# Edits to a minibinder against 3-hydroxyacyl-CoA dehydrogenase

The target was 3-hydroxyacyl-CoA dehydrogenase from Actinomycetes, possibly a single domain of it.

Target sequence: MTTTLNEYFAPQPTSAAELPDPVPLLRSLTQGALEVLAGVREVDQLARWFSEDAFRALVTRANLSARARSARNQAPTRPSFQILSIRESAPVDNVIEAVVVVAGPGRTRAVAIRLEGFDGRWRASSLAIL

Starting binder: MEIRKLDDGTYEVRFPVVLPARKDPSKVKELTLVYRVPPNPKGDSASLKIVPGSDDDDEEDYGGLEDLARAIPALRRRAVAAVRAAQ

The two are predicted to dock like this:
Amino acid sequence: MTTTLNEYFAPQPTSAAELPDPVPLLRSLTQGALEVLAGVREVDQLARWFSEDAFRALVTRANLSARARSARNQAPTRPSFQILSIRESAPVDNVIEAVVVVAGPGRTRAVAIRLEGFDGRWRASSLAIL
Amino acid sequence: MEIRKLDDGTYEVRFPVVLPARKDPSKVKELTLVYRVPPNPKGDSASLKIVPGSDDDDEEDYGGLEDLARAIPALRRRAVAAVRAAQ
Repeated sequence: MTTTLNEYFAPQPTSAAELPDPVPLLRSLTQGALEVLAGVREVDQLARWFSEDAFRALVTRANLSARARSARNQAPTRPSFQILSIRESAPVDNVIEAVVVVAGPGRTRAVAIRLEGFDGRWRASSLAIL
Repeated sequence: MEIRKLDDGTYEVRFPVVLPARKDPSKVKELTLVYRVPPNPKGDSASLKIVPGSDDDDEEDYGGLEDLARAIPALRRRAVAAVRAAQ
């Protein structure tokens, strides 16, 4: 059986058991994403934690939020929130799916995050905010 | 569930979901889970977008978020399975 050079250089799945506890990253991405939507964090600060598609989706959502604030003559304001819970599941060995429930002023939100482990690190392949 | 193939070859799979309104649990609010699935998906790979029933992002006040949290990974698996069956 012969291993090609491409097999040596392809992204290699990394088991969640071999990666750091995802909870601190889930908290950081939740906070960072909410700050981006509020206009108080530059979206590029988060780029290294996201797949290309997930990052593009965050940029689109941030642009929509900025247009809505501008239409209401609202300045960016640092969000005040508290993480109420994090529900995790591990559908496959190198993946953590989580929903972070967040209480803020006046309402409760959900941030759905999919983390994938490749080449010894976590990266968000999906982040959706309700 | 609705499936459509986009111009770039990816699939969009949409699931309408009904959750209780947080302020009045006898009433319901709609949203749509929209999964974007590549044509040859590996595992459960799909990105998710959540489209609220309201056009105004600031009026999102949904209850039942723990049920939504359970639904998200389950529906992702269904979306990927549906795309595989459609090819």

Every structure and outcome below reflects a computed prediction of the interface, and none was measured in a laboratory.

## The helix and the acidic loop

The first step made the edit R76L in the binder's helix. R76 lay against target E97 and formed a salt bridge with it, but also sat near the like charge of target R114. Predicted affinity was essentially unchanged, and the starting design remained the baseline. The leucine only grazed E97. Losing the salt bridge may have been offset by relief from repulsion with R114.

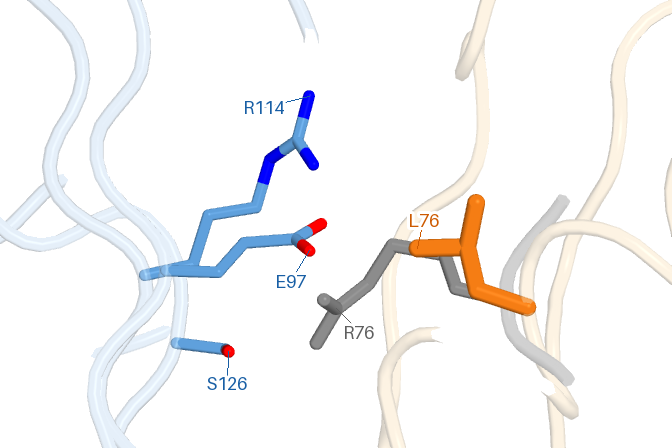
R76L, with the old side chain in gray, the new one in orange and target E97, R114 and S126 in blue. Here and below, any dashes link polar atoms that lie close in one sampled model; the discussion ignores those that don't recur across predictions.

D58E lengthened a residue in the binder's acidic loop that made a backbone hydrogen bond to target R107. The variant came out about level in the prediction and was not kept. E58 retained that bond and added one to target S65, while contacts elsewhere were both gained and lost, apparently to no net benefit.

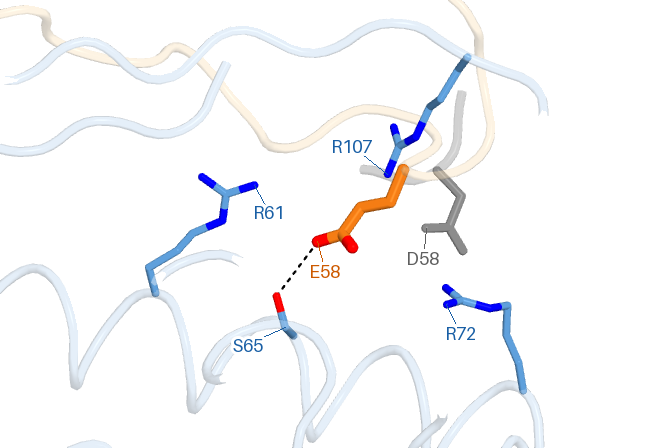
D58E beside target R61, S65, R72 and R107.

Back in the helix, L68V shortened a side chain that made only faint contact with target L130. Predicted affinity fell sharply, and the binder could no longer be placed reliably on the target. So slight a contact does not explain the loss. Valine, which suits helices less well than leucine, may have unsettled the binder's own fold.

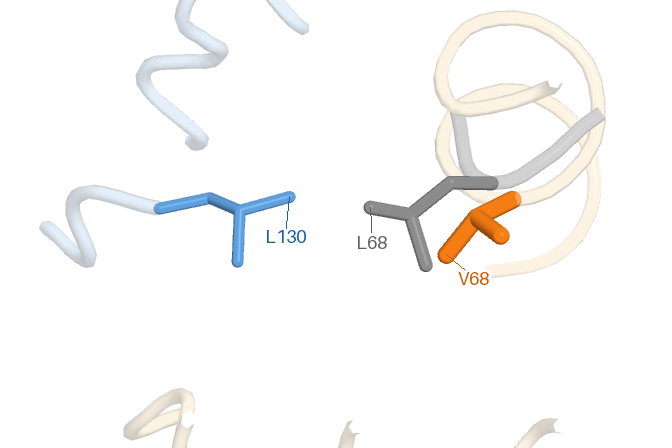
L68V near target L130, with the variant superimposed on the earlier design's pose.

The next edit, S54P, changed a binder loop residue with no lasting target contact. It came out ahead in the prediction and became the baseline. P54 also stayed clear of the target, but binder D56 gained a salt bridge to target R61, and binder E59 and E66 settled against target R107 and V101, respectively. Proline restricts the backbone and may have held the acidic loop in a shape suited to the target's arginines.

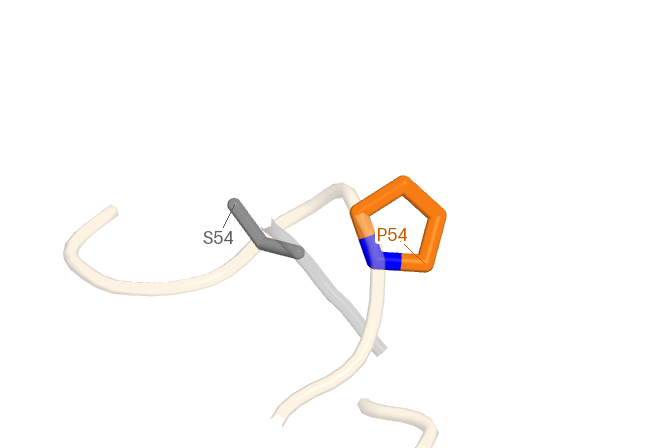
S54P, with the old binder superimposed on the new pose and no target residue close enough to draw.

## Loops and a strand around the interface

Y62W enlarged an aromatic residue in a binder loop, where the tyrosine just brushed target T108. The variant finished far behind the baseline in the prediction. W62 made no better contact with T108. Binder D58 gained salt bridges to target R61 and R109, but binder D56 lost its bridge and E59 lost its packing against target R72 and R107. The larger ring probably rearranged the acidic loop.

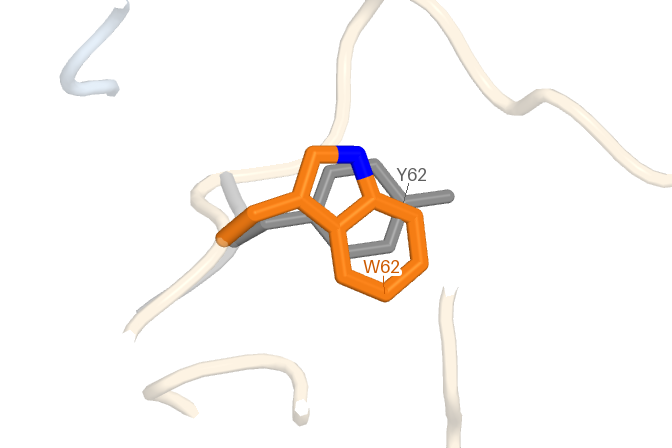
Y62W, with no target residue close enough to draw.

On the binder's third strand, K29R replaced a lysine that rested against target L130. Although the charge was conserved, predicted affinity fell steeply. R29 found no stable partner and the binder shifted, losing the D56 salt bridge and the backbone hydrogen bond from its A46 to target R114. The broad guanidinium group may have fitted poorly where the slender lysine had lain.

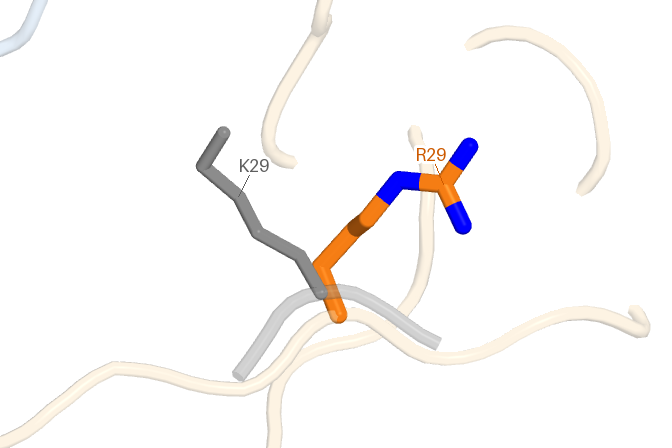
K29R, with the old binder overlaid on the new pose.

A46N put a larger, polar side chain on the binder loop residue that was hydrogen-bonded through the backbone to target R114. This variant came out behind in the prediction. The bond persisted, and the contacts offered no explanation for the decline.

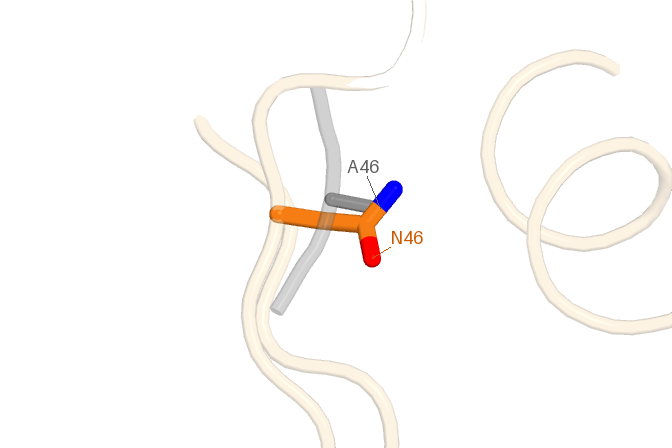
The binder's A46N edit in close-up.

## The helix against the target's strands

E66F removed a glutamate from the binder's helix that hydrogen-bonded to target S85 and leaned on target V101. Predicted affinity fell. The phenylalanine still met V101 but could not make the hydrogen bond, and the acidic loop lost salt bridges to target R61 and R72. Nonpolar packing alone seemed a poor substitute for the polar contact.

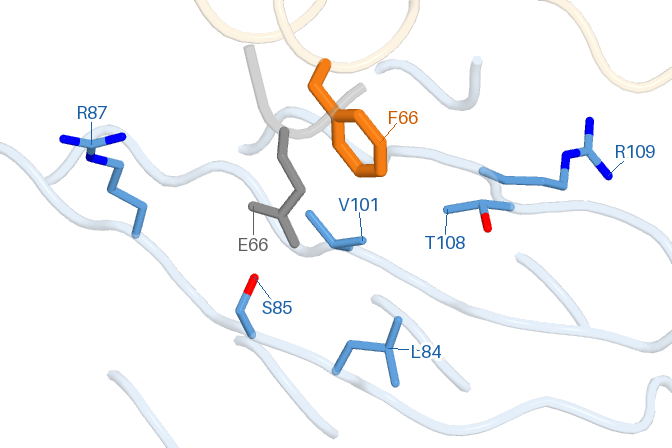
E66F among target L84, S85, R87, V101, T108 and R109.

E66K reversed the charge of the same glutamate beside target S85 and V101. The lysine also came out behind the baseline in the prediction. It made only glancing contact with either residue, and its positive charge was probably unwelcome near target R87.

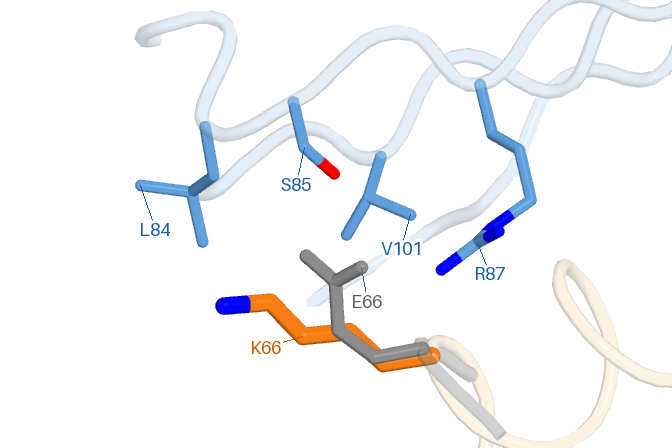
E66K with target L84, S85, R87 and V101.

The following step, E66I, offered target S85 and V101 a branched, nonpolar side chain in place of the glutamate. Predicted affinity fell by a wide margin, and no dependable binding arrangement emerged. Isoleucine's side chain cannot hydrogen-bond to S85, and its branching near the backbone may have added a steric cost.

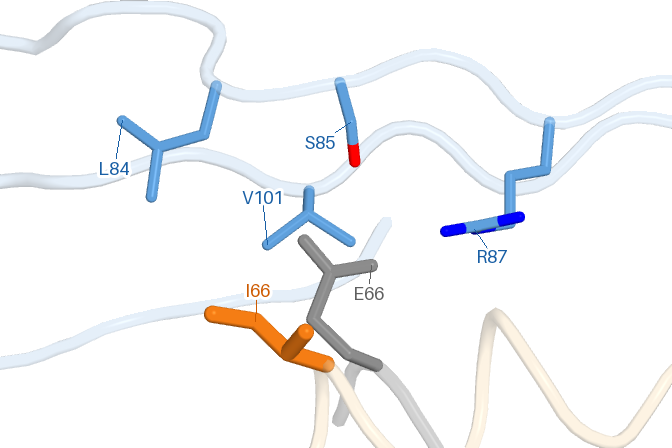
E66I alongside target L84, S85, R87 and V101.

## Loop and helix contacts across the target's sheet

R22Y changed a binder loop arginine that scarcely reached target T108. The prediction put this variant far behind. Y22 did lie against target G106 and R107, but the binder moved, giving up backbone hydrogen bonds to target R107 and R114 as well as the D56 salt bridge. The new local contact seems to have come at the expense of the wider interface.

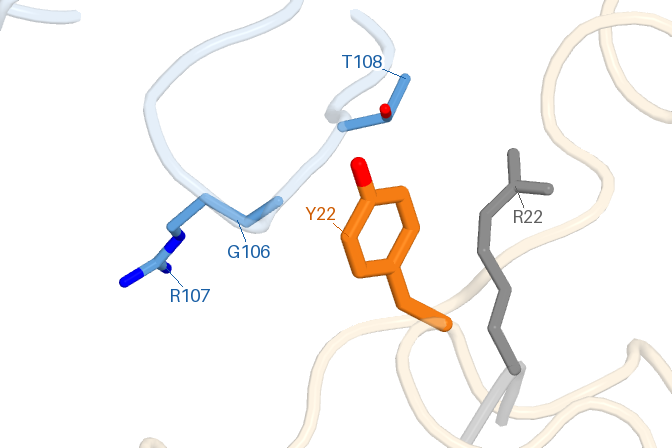
R22Y next to target G106, R107 and T108.

In the helix, A69Y replaced an alanine tucked against target R87 and V99. A large fall in predicted affinity followed, and the binder's position became uncertain. The helix probably approached the target too closely here to leave room for an aromatic ring.

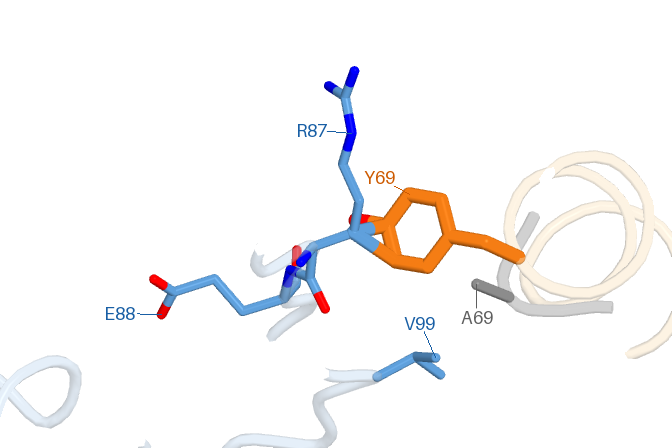
A69Y facing target R87, E88 and V99.

E66S put a small polar residue in place of the helix glutamate that contacted target S85 and V101. It came out far behind in the prediction, with no trustworthy placement on the target. Serine can form hydrogen bonds but was likely too short to reach. Together, the substitutions here suggested that glutamate's length and carboxylate both mattered.

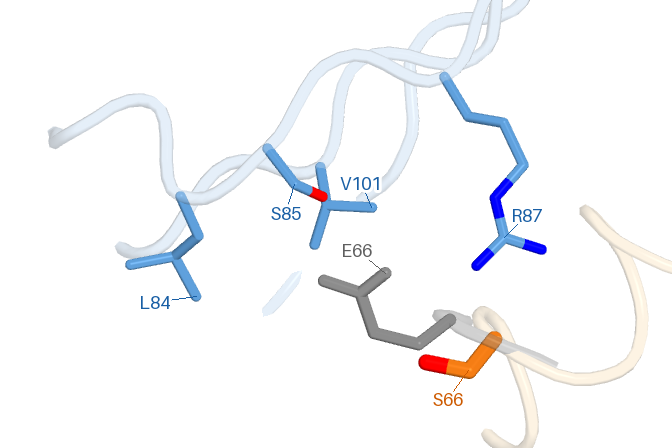
E66S with target L84, S85, R87 and V101.

R76A truncated the helix arginine, which in this baseline hydrogen-bonded to target S89, lay against P91 and formed a salt bridge with E97. Predicted affinity fell heavily, and the complex could not be modelled with confidence. Since leucine had been tolerated, side-chain bulk may have mattered more than charge, although that earlier edit was made on a different baseline.

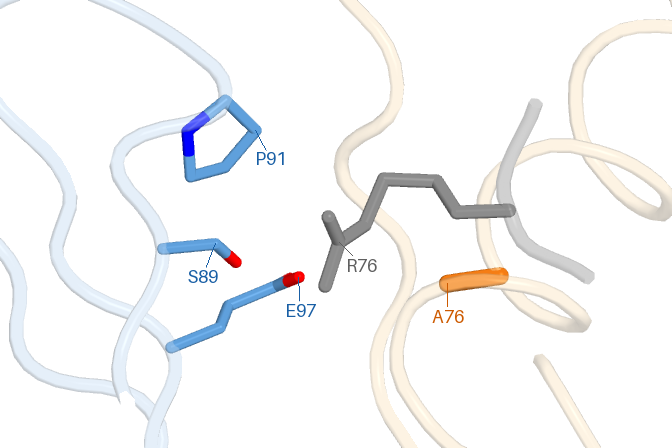
R76A opposite target S89, P91 and E97.

S45T added a methyl group to a binder loop serine that skimmed target P91 and V92. The variant landed far behind in the prediction. T45 only grazed target R114, and the binder shifted, breaking backbone hydrogen bonds to target R107 and R114 and bringing its own R76 near the like charge of R114. A branched residue may have been incompatible with the loop's shape.

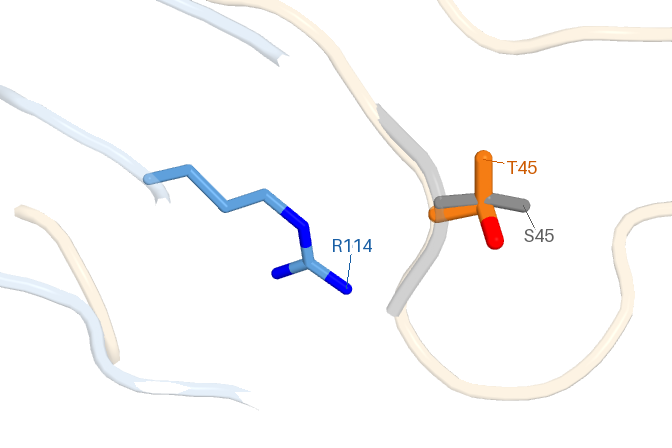
S45T near target R114, with the old binder overlaid on the new pose.

## The surface around target V99, V101 and L130

L65W replaced a helix leucine that sat against target T108, R109 and A110. Predicted affinity rose, and the edit joined S54P in the baseline. W65 kept those contacts, extended to target V101 and L130, and hydrogen-bonded to the backbone of T108. The indole's broad surface and NH donor likely suited this mix of nonpolar side chains and exposed backbone, outweighing losses elsewhere, such as the bond from binder A46 to target R114.

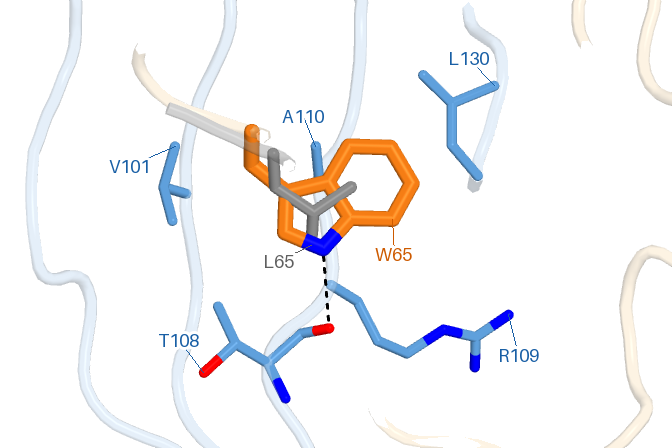
L65W among target V101, T108, R109, A110 and L130.

K29I made the strand residue resting on target L130 fully nonpolar. Against the new baseline, predicted affinity fell a long way, and no reliable bound position was found. With arginine also disfavored, neither positive charge nor hydrophobicity alone appeared sufficient. Lysine's narrow, flexible shape may have been what counted.

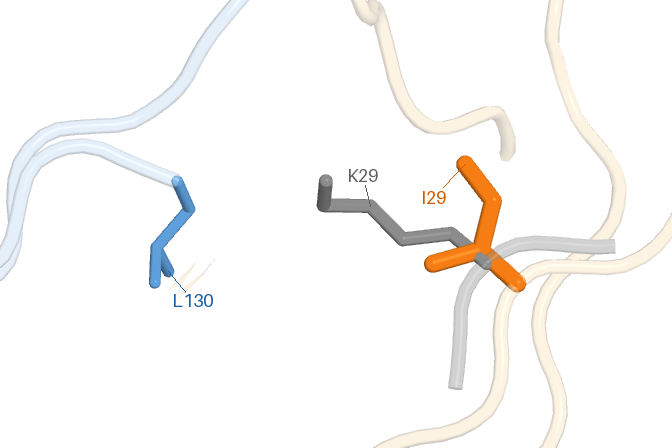
K29I near target L130, with the variant superimposed on the earlier design's pose.

A69N introduced an amide where the helix alanine met target R87 and V99. The variant came out behind in the prediction. N69 retained both contacts, but binder W65 lost touch with target V101, and binder R76 lost its hydrogen bond to target S89. The extra volume may have nudged the helix outward, a milder form of the crowding inferred for tyrosine.

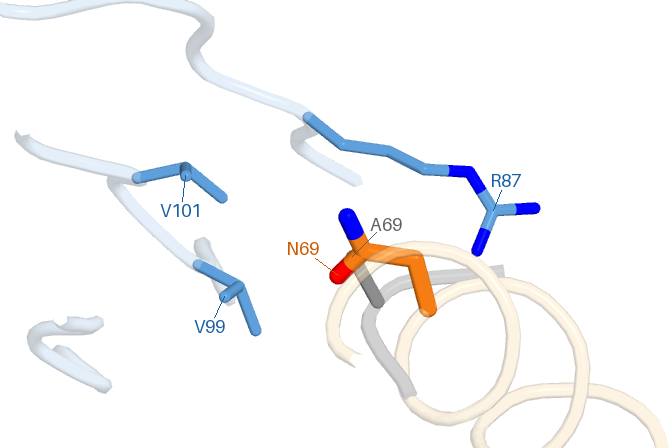
A69N facing target R87, V99 and V101.

## The strand beside target R114

S47R placed a long, positive side chain on the binder's fourth strand, where serine had lain against target R114. Predicted affinity rose, and the edit was kept. R47 still lay along R114, and it formed a salt bridge with target E116 and a hydrogen bond to the backbone of target S125. These probably outweighed the repulsion between the arginines. Binder A46 also regained its bond to R114 and binder D44 met target P91, while binder K29 lost contact with target L130.

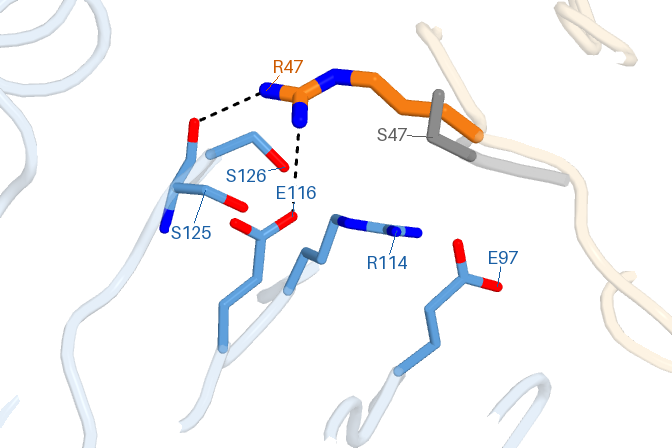
S47R with target E97, R114, E116, S125 and S126.

## The whole interface

The best design carried S54P, L65W and S47R, and came out far ahead of the starting binder in the prediction, with a confidently modelled interface.

Final binder: MEIRKLDDGTYEVRFPVVLPARKDPSKVKELTLVYRVPPNPKGDSARLKIVPGPDDDDEEDYGGWEDLARAIPALRRRAVAAVRAAQ

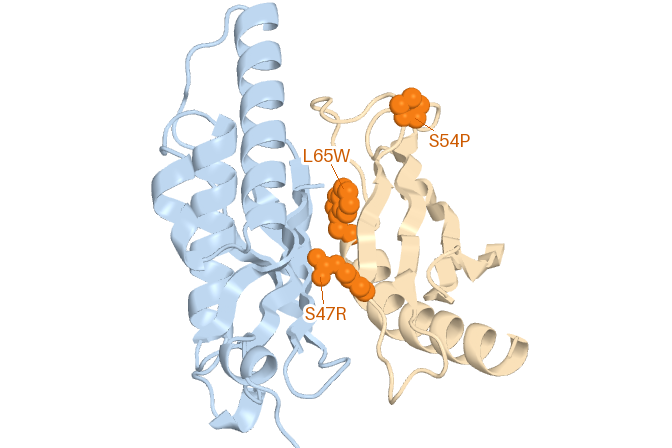
The final complex, with the target in pale blue, the binder in pale orange and side chains that differ from the start as orange spheres.

The predictions favored a binder helix fitted closely to the target's strands. They preferred tryptophan at binder position 65, covering target V101, A110 and L130 and bonding to the T108 backbone, glutamate at 66 to reach target S85, and a small residue at 69 against target R87 and V99. Position 76 appeared to need a sizeable side chain, with arginine engaging target S89, P91 and E97.

Around the helix, the predictions favored complementary charges. Binder R47 paired with target E116, while binder D57 and E59 paired with target R61 and R72, respectively, in a loop that proline at 54 may have steadied. Backbone hydrogen bonds from binder A46 to target R114 and from binder D58 to target R107 accompanied these pairs.

The predictions disfavored added bulk at binder positions 46, 62 and 69, alanine at 76, tyrosine at 22 and every replacement tried at 29 and 66. Even conservative edits at positions with little target contact, such as S45T and L68V, carried large predicted costs, suggesting that the residues shaping the binder needed as much care as those touching the target.